Student: A lone tryptophan sits on a helix in the site this antibody Fv addresses, on a WGR domain-containing protein from Burkholderiales.

The target sequence is: MKTNREQPFAVGKYLVSPLSRRIDAGGFAASVSIRSGRGTGTHDRVFRFAASFDTREGALRHAAEQGREWAQRALLA

The starting design is: VH: QVQLVQSGAEVKKPGASVKVSCKAFGYTFTDYYMHWVRQAPGQGLEWVGWINIKSLMLNYAQKFQGRVTMTRDTSISTAYMELSRLRSDDTAVYYCARPEDPNKAMDIWGQGTMVTVSS VL: DIQMTQSPSSVSASVGDRVTIACRASESVSNYLNWYQQRPGKAPQLLIYAASNLQSGVPSRFSGSGSGTDFTLTINSLQPEDFATYYCQQVDGGGFTFGGGTKLEIK

In silico complex, binder last:
Amino acid sequence: MKTNREQPFAVGKYLVSPLSRRIDAGGFAASVSIRSGRGTGTHDRVFRFAASFDTREGALRHAAEQGREWAQRALLA
Amino acid sequence: QVQLVQSGAEVKKPGASVKVSCKAFGYTFTDYYMHWVRQAPGQGLEWVGWINIKSLMLNYAQKFQGRVTMTRDTSISTAYMELSRLRSDDTAVYYCARPEDPNKAMDIWGQGTMVTVSS
Amino acid sequence: DIQMTQSPSSVSASVGDRVTIACRASESVSNYLNWYQQRPGKAPQLLIYAASNLQSGVPSRFSGSGSGTDFTLTINSLQPEDFATYYCQQVDGGGFTFGGGTKLEIK
Repeated sequence: MKTNREQPFAVGKYLVSPLSRRIDAGGFAASVSIRSGRGTGTHDRVFRFAASFDTREGALRHAAEQGREWAQRALLA
Repeated sequence: QVQLVQSGAEVKKPGASVKVSCKAFGYTFTDYYMHWVRQAPGQGLEWVGWINIKSLMLNYAQKFQGRVTMTRDTSISTAYMELSRLRSDDTAVYYCARPEDPNKAMDIWGQGTMVTVSS
Repeated sequence: DIQMTQSPSSVSASVGDRVTIACRASESVSNYLNWYQQRPGKAPQLLIYAASNLQSGVPSRFSGSGSGTDFTLTINSLQPEDFATYYCQQVDGGGFTFGGGTKLEIK
């Protein structure tokens, strides 16, 4: 179920969506989408990682972990 | 004492690249993001991007996509910003700055590095 | 990217005056808005975070207000050391953007 795209999950008001993409040279790139706001105030953020990963699962796990951490720090503000 | 110390001024020709360093003192380097902000002479502040020192998560301002690279070396607590294919309107003071967290203000700034791009 | 529009671009005032600087975001940033002071030849210094909270060591004559898209920095009883340029900055987006700045000239 969670092999190609990690299911989105909530951290407070943030919706975190990890993504991975196969790299032509081998391995996987990771990114994370983080959404917040409601109605006309919705914001989407996409962050990338300078590292490559050996597996899709590793890329998705790293993106999920770092997306969660980002959202948790943002909620402390 | 928390401090960010940047490399010295650079003079470059159009088409060249520049790499500015920012050495951190007095805090756990890997616990924070590093931001880069520039200011052309007589102009306002312009955010260039940030890097998460530990995770290598990155976000570059759209204007700099494809020309900027942010890196770090945790063994010497130093962050780097490299800007390629320089042109005269890249002439600016480049600052590194540490925020308290992703959404907090930049309360610690480096002294700035003047980069001059001229023929 | 979220655009920040700051007004006025410059203002001239006397010591003791009350000065108000406005900042408008192109889309809501909630209260994730900071204000900085930059004196000539120096790096910016944080004044206000989260729209209305004074940074430690900042005089109480500075105040911030607003949320969503419209924000205001107010300086009551202007002092000679307040001669500087002021910037707003949004921090709600994944990237940060600054307003164009307001240069405060003291007579």

How do they meet?

Tutor: Every structure and outcome here is a computational estimate, and none has been measured. Numbering runs sequentially along each chain; antibody residues are marked VH or VL, and the rest are the target's.

VH Met57, in CDR-H2, lies against that tryptophan, Trp70, along with Phe47 and Phe49. Its neighbours VH Leu56 and VH Leu58 pair their backbones with those of Ala50 and Arg48. In CDR-L3, VL Asp92 engages His43 and Arg45.

Student: Suppose the first round puts tyrosine in place of VH Asp101 and serine in place of VL Asp92. What happens to binding?

Tutor: It is predicted to weaken greatly, so the start stays. VH Asp101, in CDR-H3, rests against Arg73, while VL Asp92 hydrogen-bonds to His43 and holds Arg45 through a salt bridge and a backbone hydrogen bond. The variant has no reliable pose. Removing negative charges beside arginines may hurt, but neither replacement can be blamed alone.

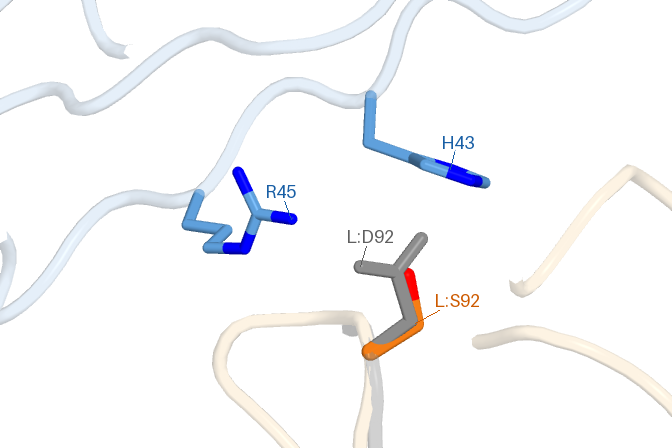
Serine in place of VL Asp92, laid onto the earlier pose near His43 and Arg45, with the old side chain gray, the new one orange and target residues blue. Here and below, any dashes link polar atoms that lie close in one sampled model; only those that persist from model to model count as bonds in the text.

Student: Is alanine in place of VH Pro99, with aspartate in place of VL Gly93, an improvement?

Tutor: Yes, a predicted improvement, and both carry forward. Neither residue at VH 99 keeps steady contact with the target. VL Gly93 only grazes Arg45, whereas the aspartate makes a backbone hydrogen bond to it and both leans on and hydrogen-bonds to Tyr14. Some VH contacts with Gln66 and Arg73 disappear. The new CDR-L3 bonds may outweigh that, though the credit belongs to the pair.

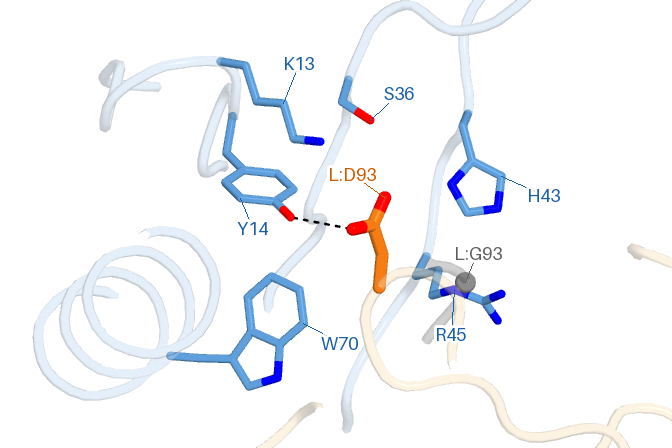
Aspartate in place of VL Gly93, near Tyr14, Ser36, Arg45 and Trp70.

Student: Say what asparagine in place of VH Ser55 and glutamine in place of VH Leu58 do to the interaction.

Tutor: They loosen it sharply in the prediction and are dropped. The serine meets Gln66 and makes a backbone hydrogen bond to His62; the leucine pairs with Arg48 and covers Ala50. No dependable pose emerges afterward, so disruption of this strand pairing is only a guess.

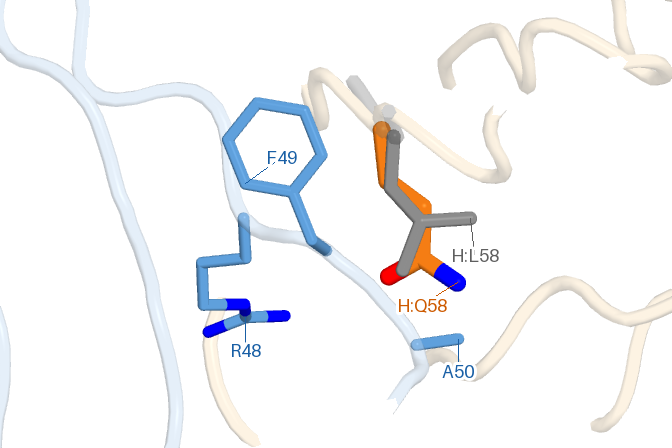
Glutamine in place of VH Leu58, beside Arg48, Phe49 and Ala50.

Student: What would happen with asparagine in place of VH Tyr33?

Tutor: Binding is expected to weaken, so the tyrosine stays. This CDR-H1 ring just brushes Trp70, and asparagine holds no lasting contact. VL Asp92 also loses salt bridges to Arg38 and Arg45, and VL Asp93 its hydrogen bond to Tyr14. Perhaps the ring helps seat the whole Fv.

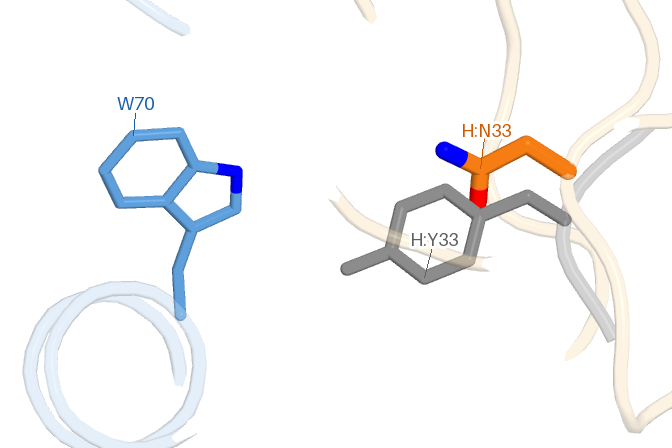
Asparagine in place of VH Tyr33, with Trp70.

Student: Does leucine in place of VL Asp93 improve on the best design so far?

Tutor: No, it is predicted to be on par, and aspartate remains. Leucine gives up the Tyr14 hydrogen bond but keeps the backbone bond to Arg45 and nestles among Tyr14, His43, Asp44 and Arg45. Broader packing seems to make up for the lost polar contact.

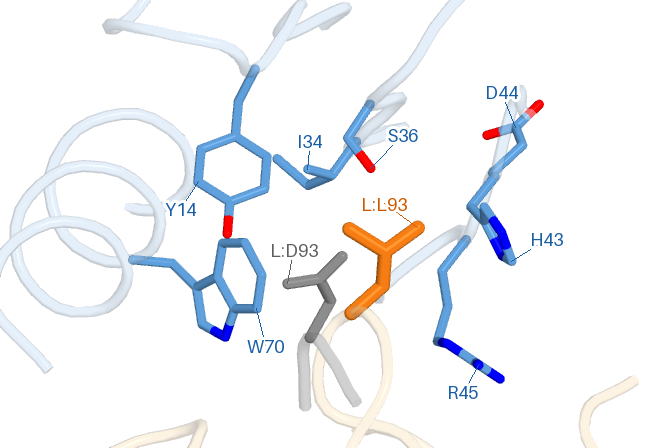
Leucine in place of VL Asp93, among Tyr14, His43, Asp44 and Arg45.

Student: Tell me what glutamine in place of VH Asn103 does.

Tutor: It loosens the modelled interaction greatly and is set aside. The CDR-H3 asparagine skims Ala74 and Ala77. Glutamine presses against Ala77, but VH Pro102 leaves Arg73, and VL Asp92 loses its Arg38 bridge and backbone bond to Arg45. The extra methylene may push the partners out of alignment.

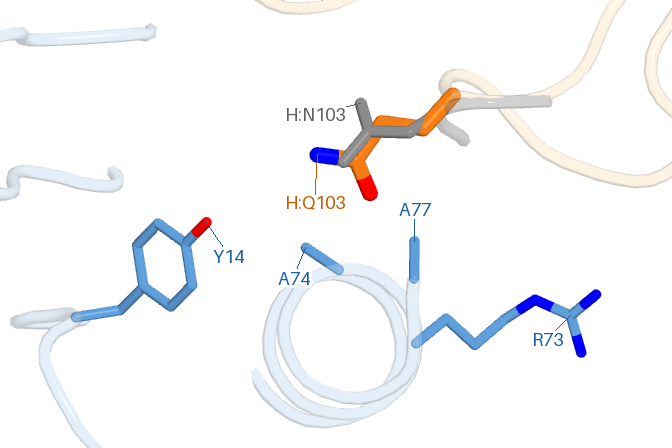
Glutamine in place of VH Asn103, near Arg73, Ala74 and Ala77.

Student: Suppose isoleucine goes in place of VL Gly94. How does binding respond?

Tutor: It would probably weaken, by the prediction, so glycine stays. The glycine lightly touches Trp70. Isoleucine settles against His43, and VL Asp93 gains a salt bridge to Lys13, but VL Asp92 loses both bonds to Arg45. A branched side chain may reshape this loop.

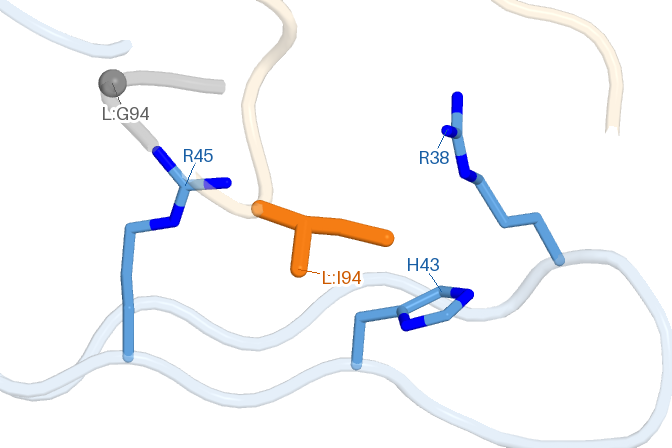
Isoleucine in place of VL Gly94, with the old binder laid onto the new pose near Arg38, His43 and Arg45.

Student: Is tyrosine in place of VH Asp101, with aspartate in place of VL Glu27, an improvement?

Tutor: No, it is a large predicted step backward, and neither is kept. In the best design so far, VH Asp101 forms a salt bridge with Arg73, while VL Glu27, in CDR-L1, scarcely reaches Arg38. The variant cannot be placed with confidence. Both rounds containing this tyrosine fare badly, which casts suspicion on it without isolating it.

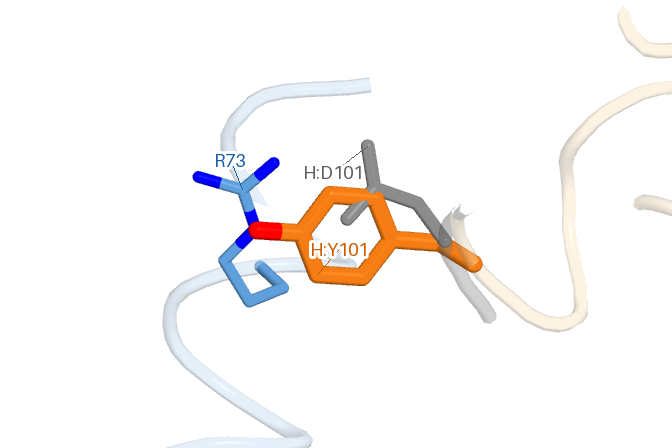
Tyrosine in place of VH Asp101, laid onto the earlier pose beside Arg73.

Student: What does arginine in place of VL Glu27 do to the interaction?

Tutor: It is computed to loosen it, so glutamate stays. The faint touch on Arg38 gives way to no steady contact. VL Asp93 gains a backbone bond to His43, but VL Asp92 loses its bonds to Arg38 and Arg45. Positive charge may be unwelcome so near Arg38.

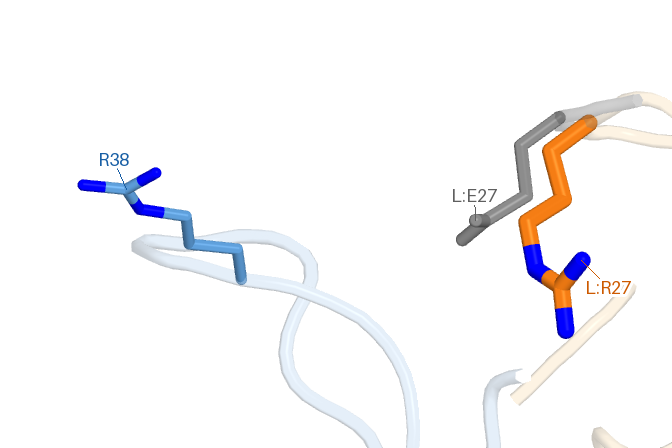
Arginine in place of VL Glu27, with Arg38.

Student: And if glutamine were introduced in place of VL Gly95?

Tutor: Predicted binding would weaken greatly, and the replacement is dropped. This CDR-L3 glycine grazes Arg45, while glutamine finds no stable partner. VH Trp50 even gains contact with Trp70, so the contacts don't explain the fall.

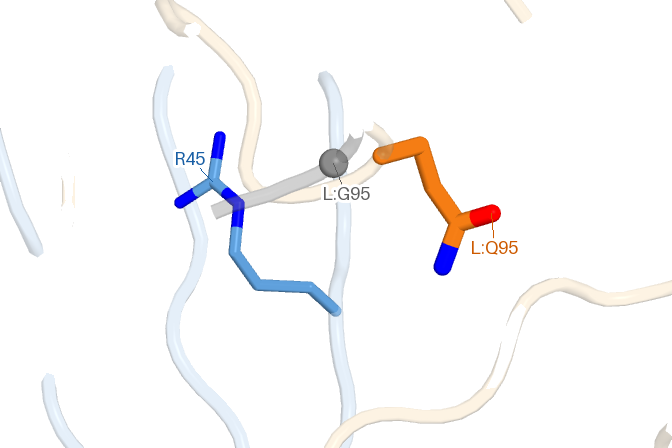
Glutamine in place of VL Gly95, with Arg45.

Student: Is threonine in place of VL Asp92 better than the best design so far?

Tutor: No, it is a predicted step backward, and aspartate stays. The aspartate bridges Arg38 and Arg45 and makes a backbone bond to the latter. Threonine hardly meets Arg45, and VH Pro102 slips off Arg73. A neutral hydroxyl seems a poor substitute for a carboxylate between arginines.

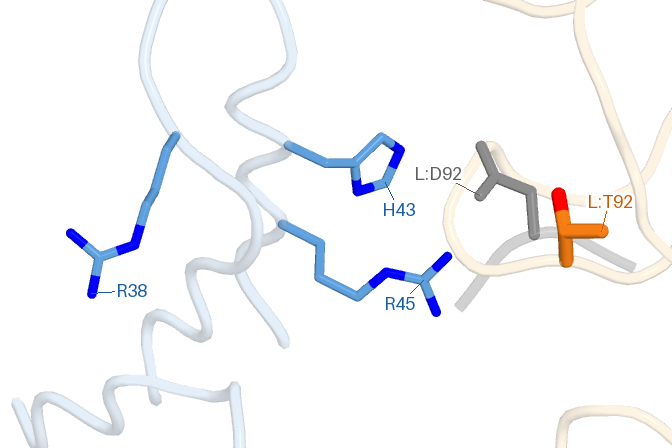
Threonine in place of VL Asp92, near Arg38, His43 and Arg45.

Student: Say what asparagine does in place of both VH Leu58 and VL Gly94.

Tutor: It loosens the predicted interaction severely, so both originals remain. The leucine lies along Arg48 and Ala50, and the glycine skims Trp70, but the variant yields no trustworthy pose. Lost hydrophobic packing or lost loop flexibility could be responsible.

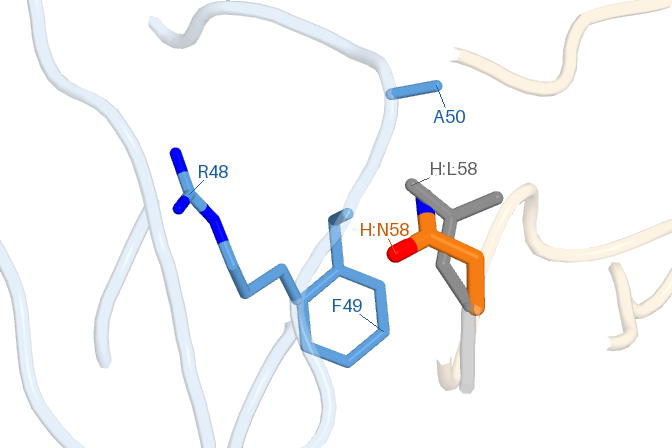
Asparagine in place of VH Leu58, beside Arg48, Phe49 and Ala50.

Student: Suppose glutamate stands in place of VH Pro102. What follows?

Tutor: Binding is expected to weaken greatly, so proline stays. Its ring, in CDR-H3, rests on Trp70 and Arg73. Glutamate still meets Trp70 and adds a hydrogen bond there, but leaves Arg73. Although VL Asp93 gains a bridge to Arg45, the VH Asp101 bridge to Arg73 and the VL Asp92 bridge to Arg38 vanish. Proline's rigidity may hold the loop against the helix.

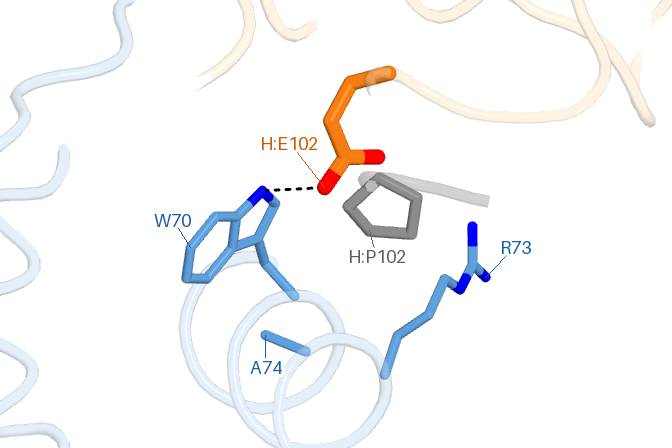
Glutamate in place of VH Pro102, near Trp70, Arg73 and Ala74.

Student: Is lysine in place of VL Tyr32 an improvement?

Tutor: Yes, a computed improvement, and it carries forward. The CDR-L1 tyrosine lies against Ala77, whereas lysine only brushes Tyr14, Ala74 and Ala77, and VL Asp92 loses its Arg38 bridge. These contacts don't account for the gain.

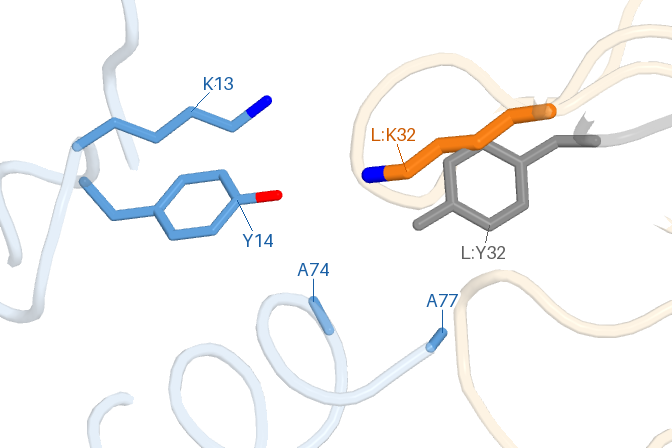
Lysine in place of VL Tyr32, near Tyr14, Ala74 and Ala77.

Student: What does isoleucine in place of VL Gly95 do?

Tutor: It tightens the modelled interaction and is kept. Where glycine scarcely reaches Arg45, isoleucine packs against it. Arginine has a hydrocarbon stem as well as a charged tip, and since glutamine fares badly here, nonpolar shape probably matters more than size alone.

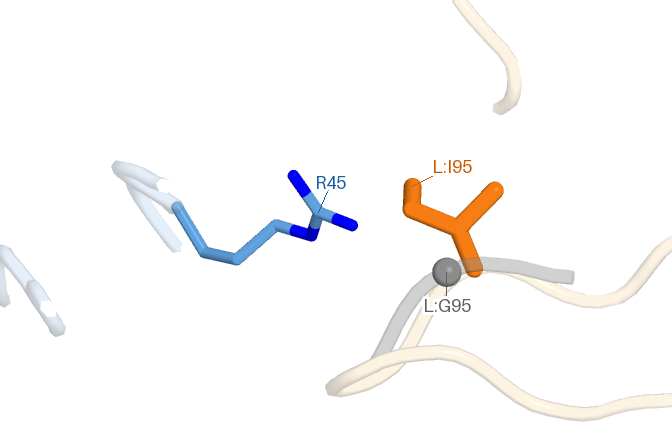
Isoleucine in place of VL Gly95, with Arg45.

Student: What would happen with isoleucine in place of VL Asp92?

Tutor: Binding is predicted to weaken greatly, so aspartate stays. In the best design so far it again bridges both Arg38 and Arg45. Isoleucine leans on His43 instead, and VL Asp93 loses its backbone bond to Arg45 and its contact with Trp70. As with threonine, the missing charge is the likely cause.

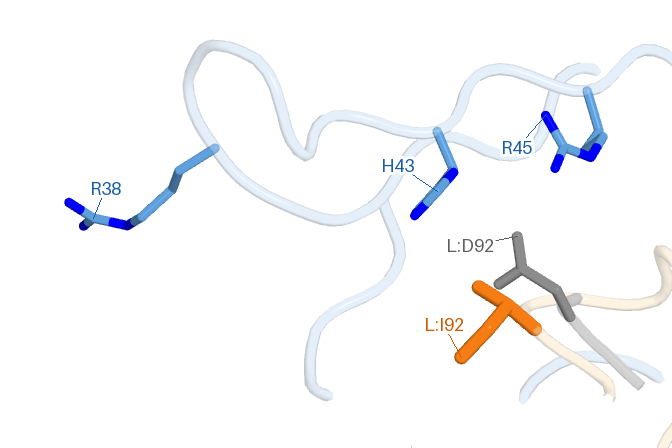
Isoleucine in place of VL Asp92, near Arg38, His43 and Arg45.

Student: Which variant ranks highest overall?

Tutor: The one with alanine in place of VH Pro99, lysine in place of VL Tyr32, aspartate in place of VL Gly93 and isoleucine in place of VL Gly95. Its predicted binding is far better than the start's, and its interface is modelled with confidence.

Its sequence is: VH: QVQLVQSGAEVKKPGASVKVSCKAFGYTFTDYYMHWVRQAPGQGLEWVGWINIKSLMLNYAQKFQGRVTMTRDTSISTAYMELSRLRSDDTAVYYCARAEDPNKAMDIWGQGTMVTVSS VL: DIQMTQSPSSVSASVGDRVTIACRASESVSNKLNWYQQRPGKAPQLLIYAASNLQSGVPSRFSGSGSGTDFTLTINSLQPEDFATYYCQQVDDGIFTFGGGTKLEIK

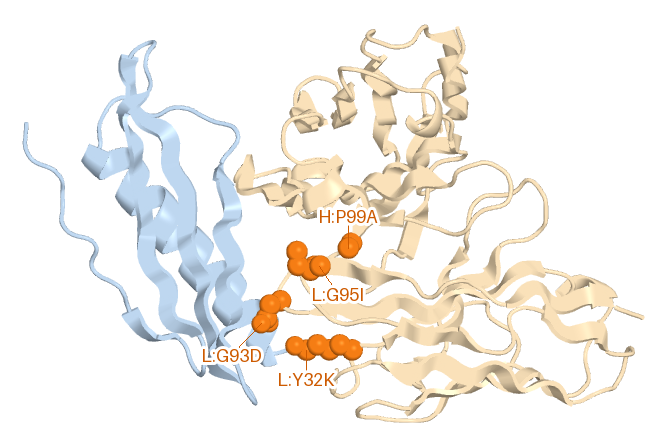
The whole final complex, with the target pale blue, the binder pale orange and side chains that differ from the start as orange spheres.

Student: So what does this target want from a binder?

Tutor: The predictions favor a carboxylate at VL 92, between Arg38 and Arg45, and a nonpolar side chain at VL 95 against Arg45. VL 93 accepts aspartate or leucine, both of which meet Tyr14 and keep the backbone bond to Arg45. Lysine is preferred to tyrosine at VL 32, for unclear reasons.

The favored designs keep CDR-H2 paired with Arg48 and Ala50, with VH Trp50 and VH Met57 on the aromatic patch, though neither of those is varied. On the helix, they keep VH Pro102 against Trp70 and VH Asp101 beside Arg73.

The predictions argue against neutral residues at VL 92, arginine at VL 27, glutamine at VL 95 and bulk at VL 94. They also favor retaining VH Tyr33 and VH Asn103, since even a residue that hardly meets the target may support contacts elsewhere.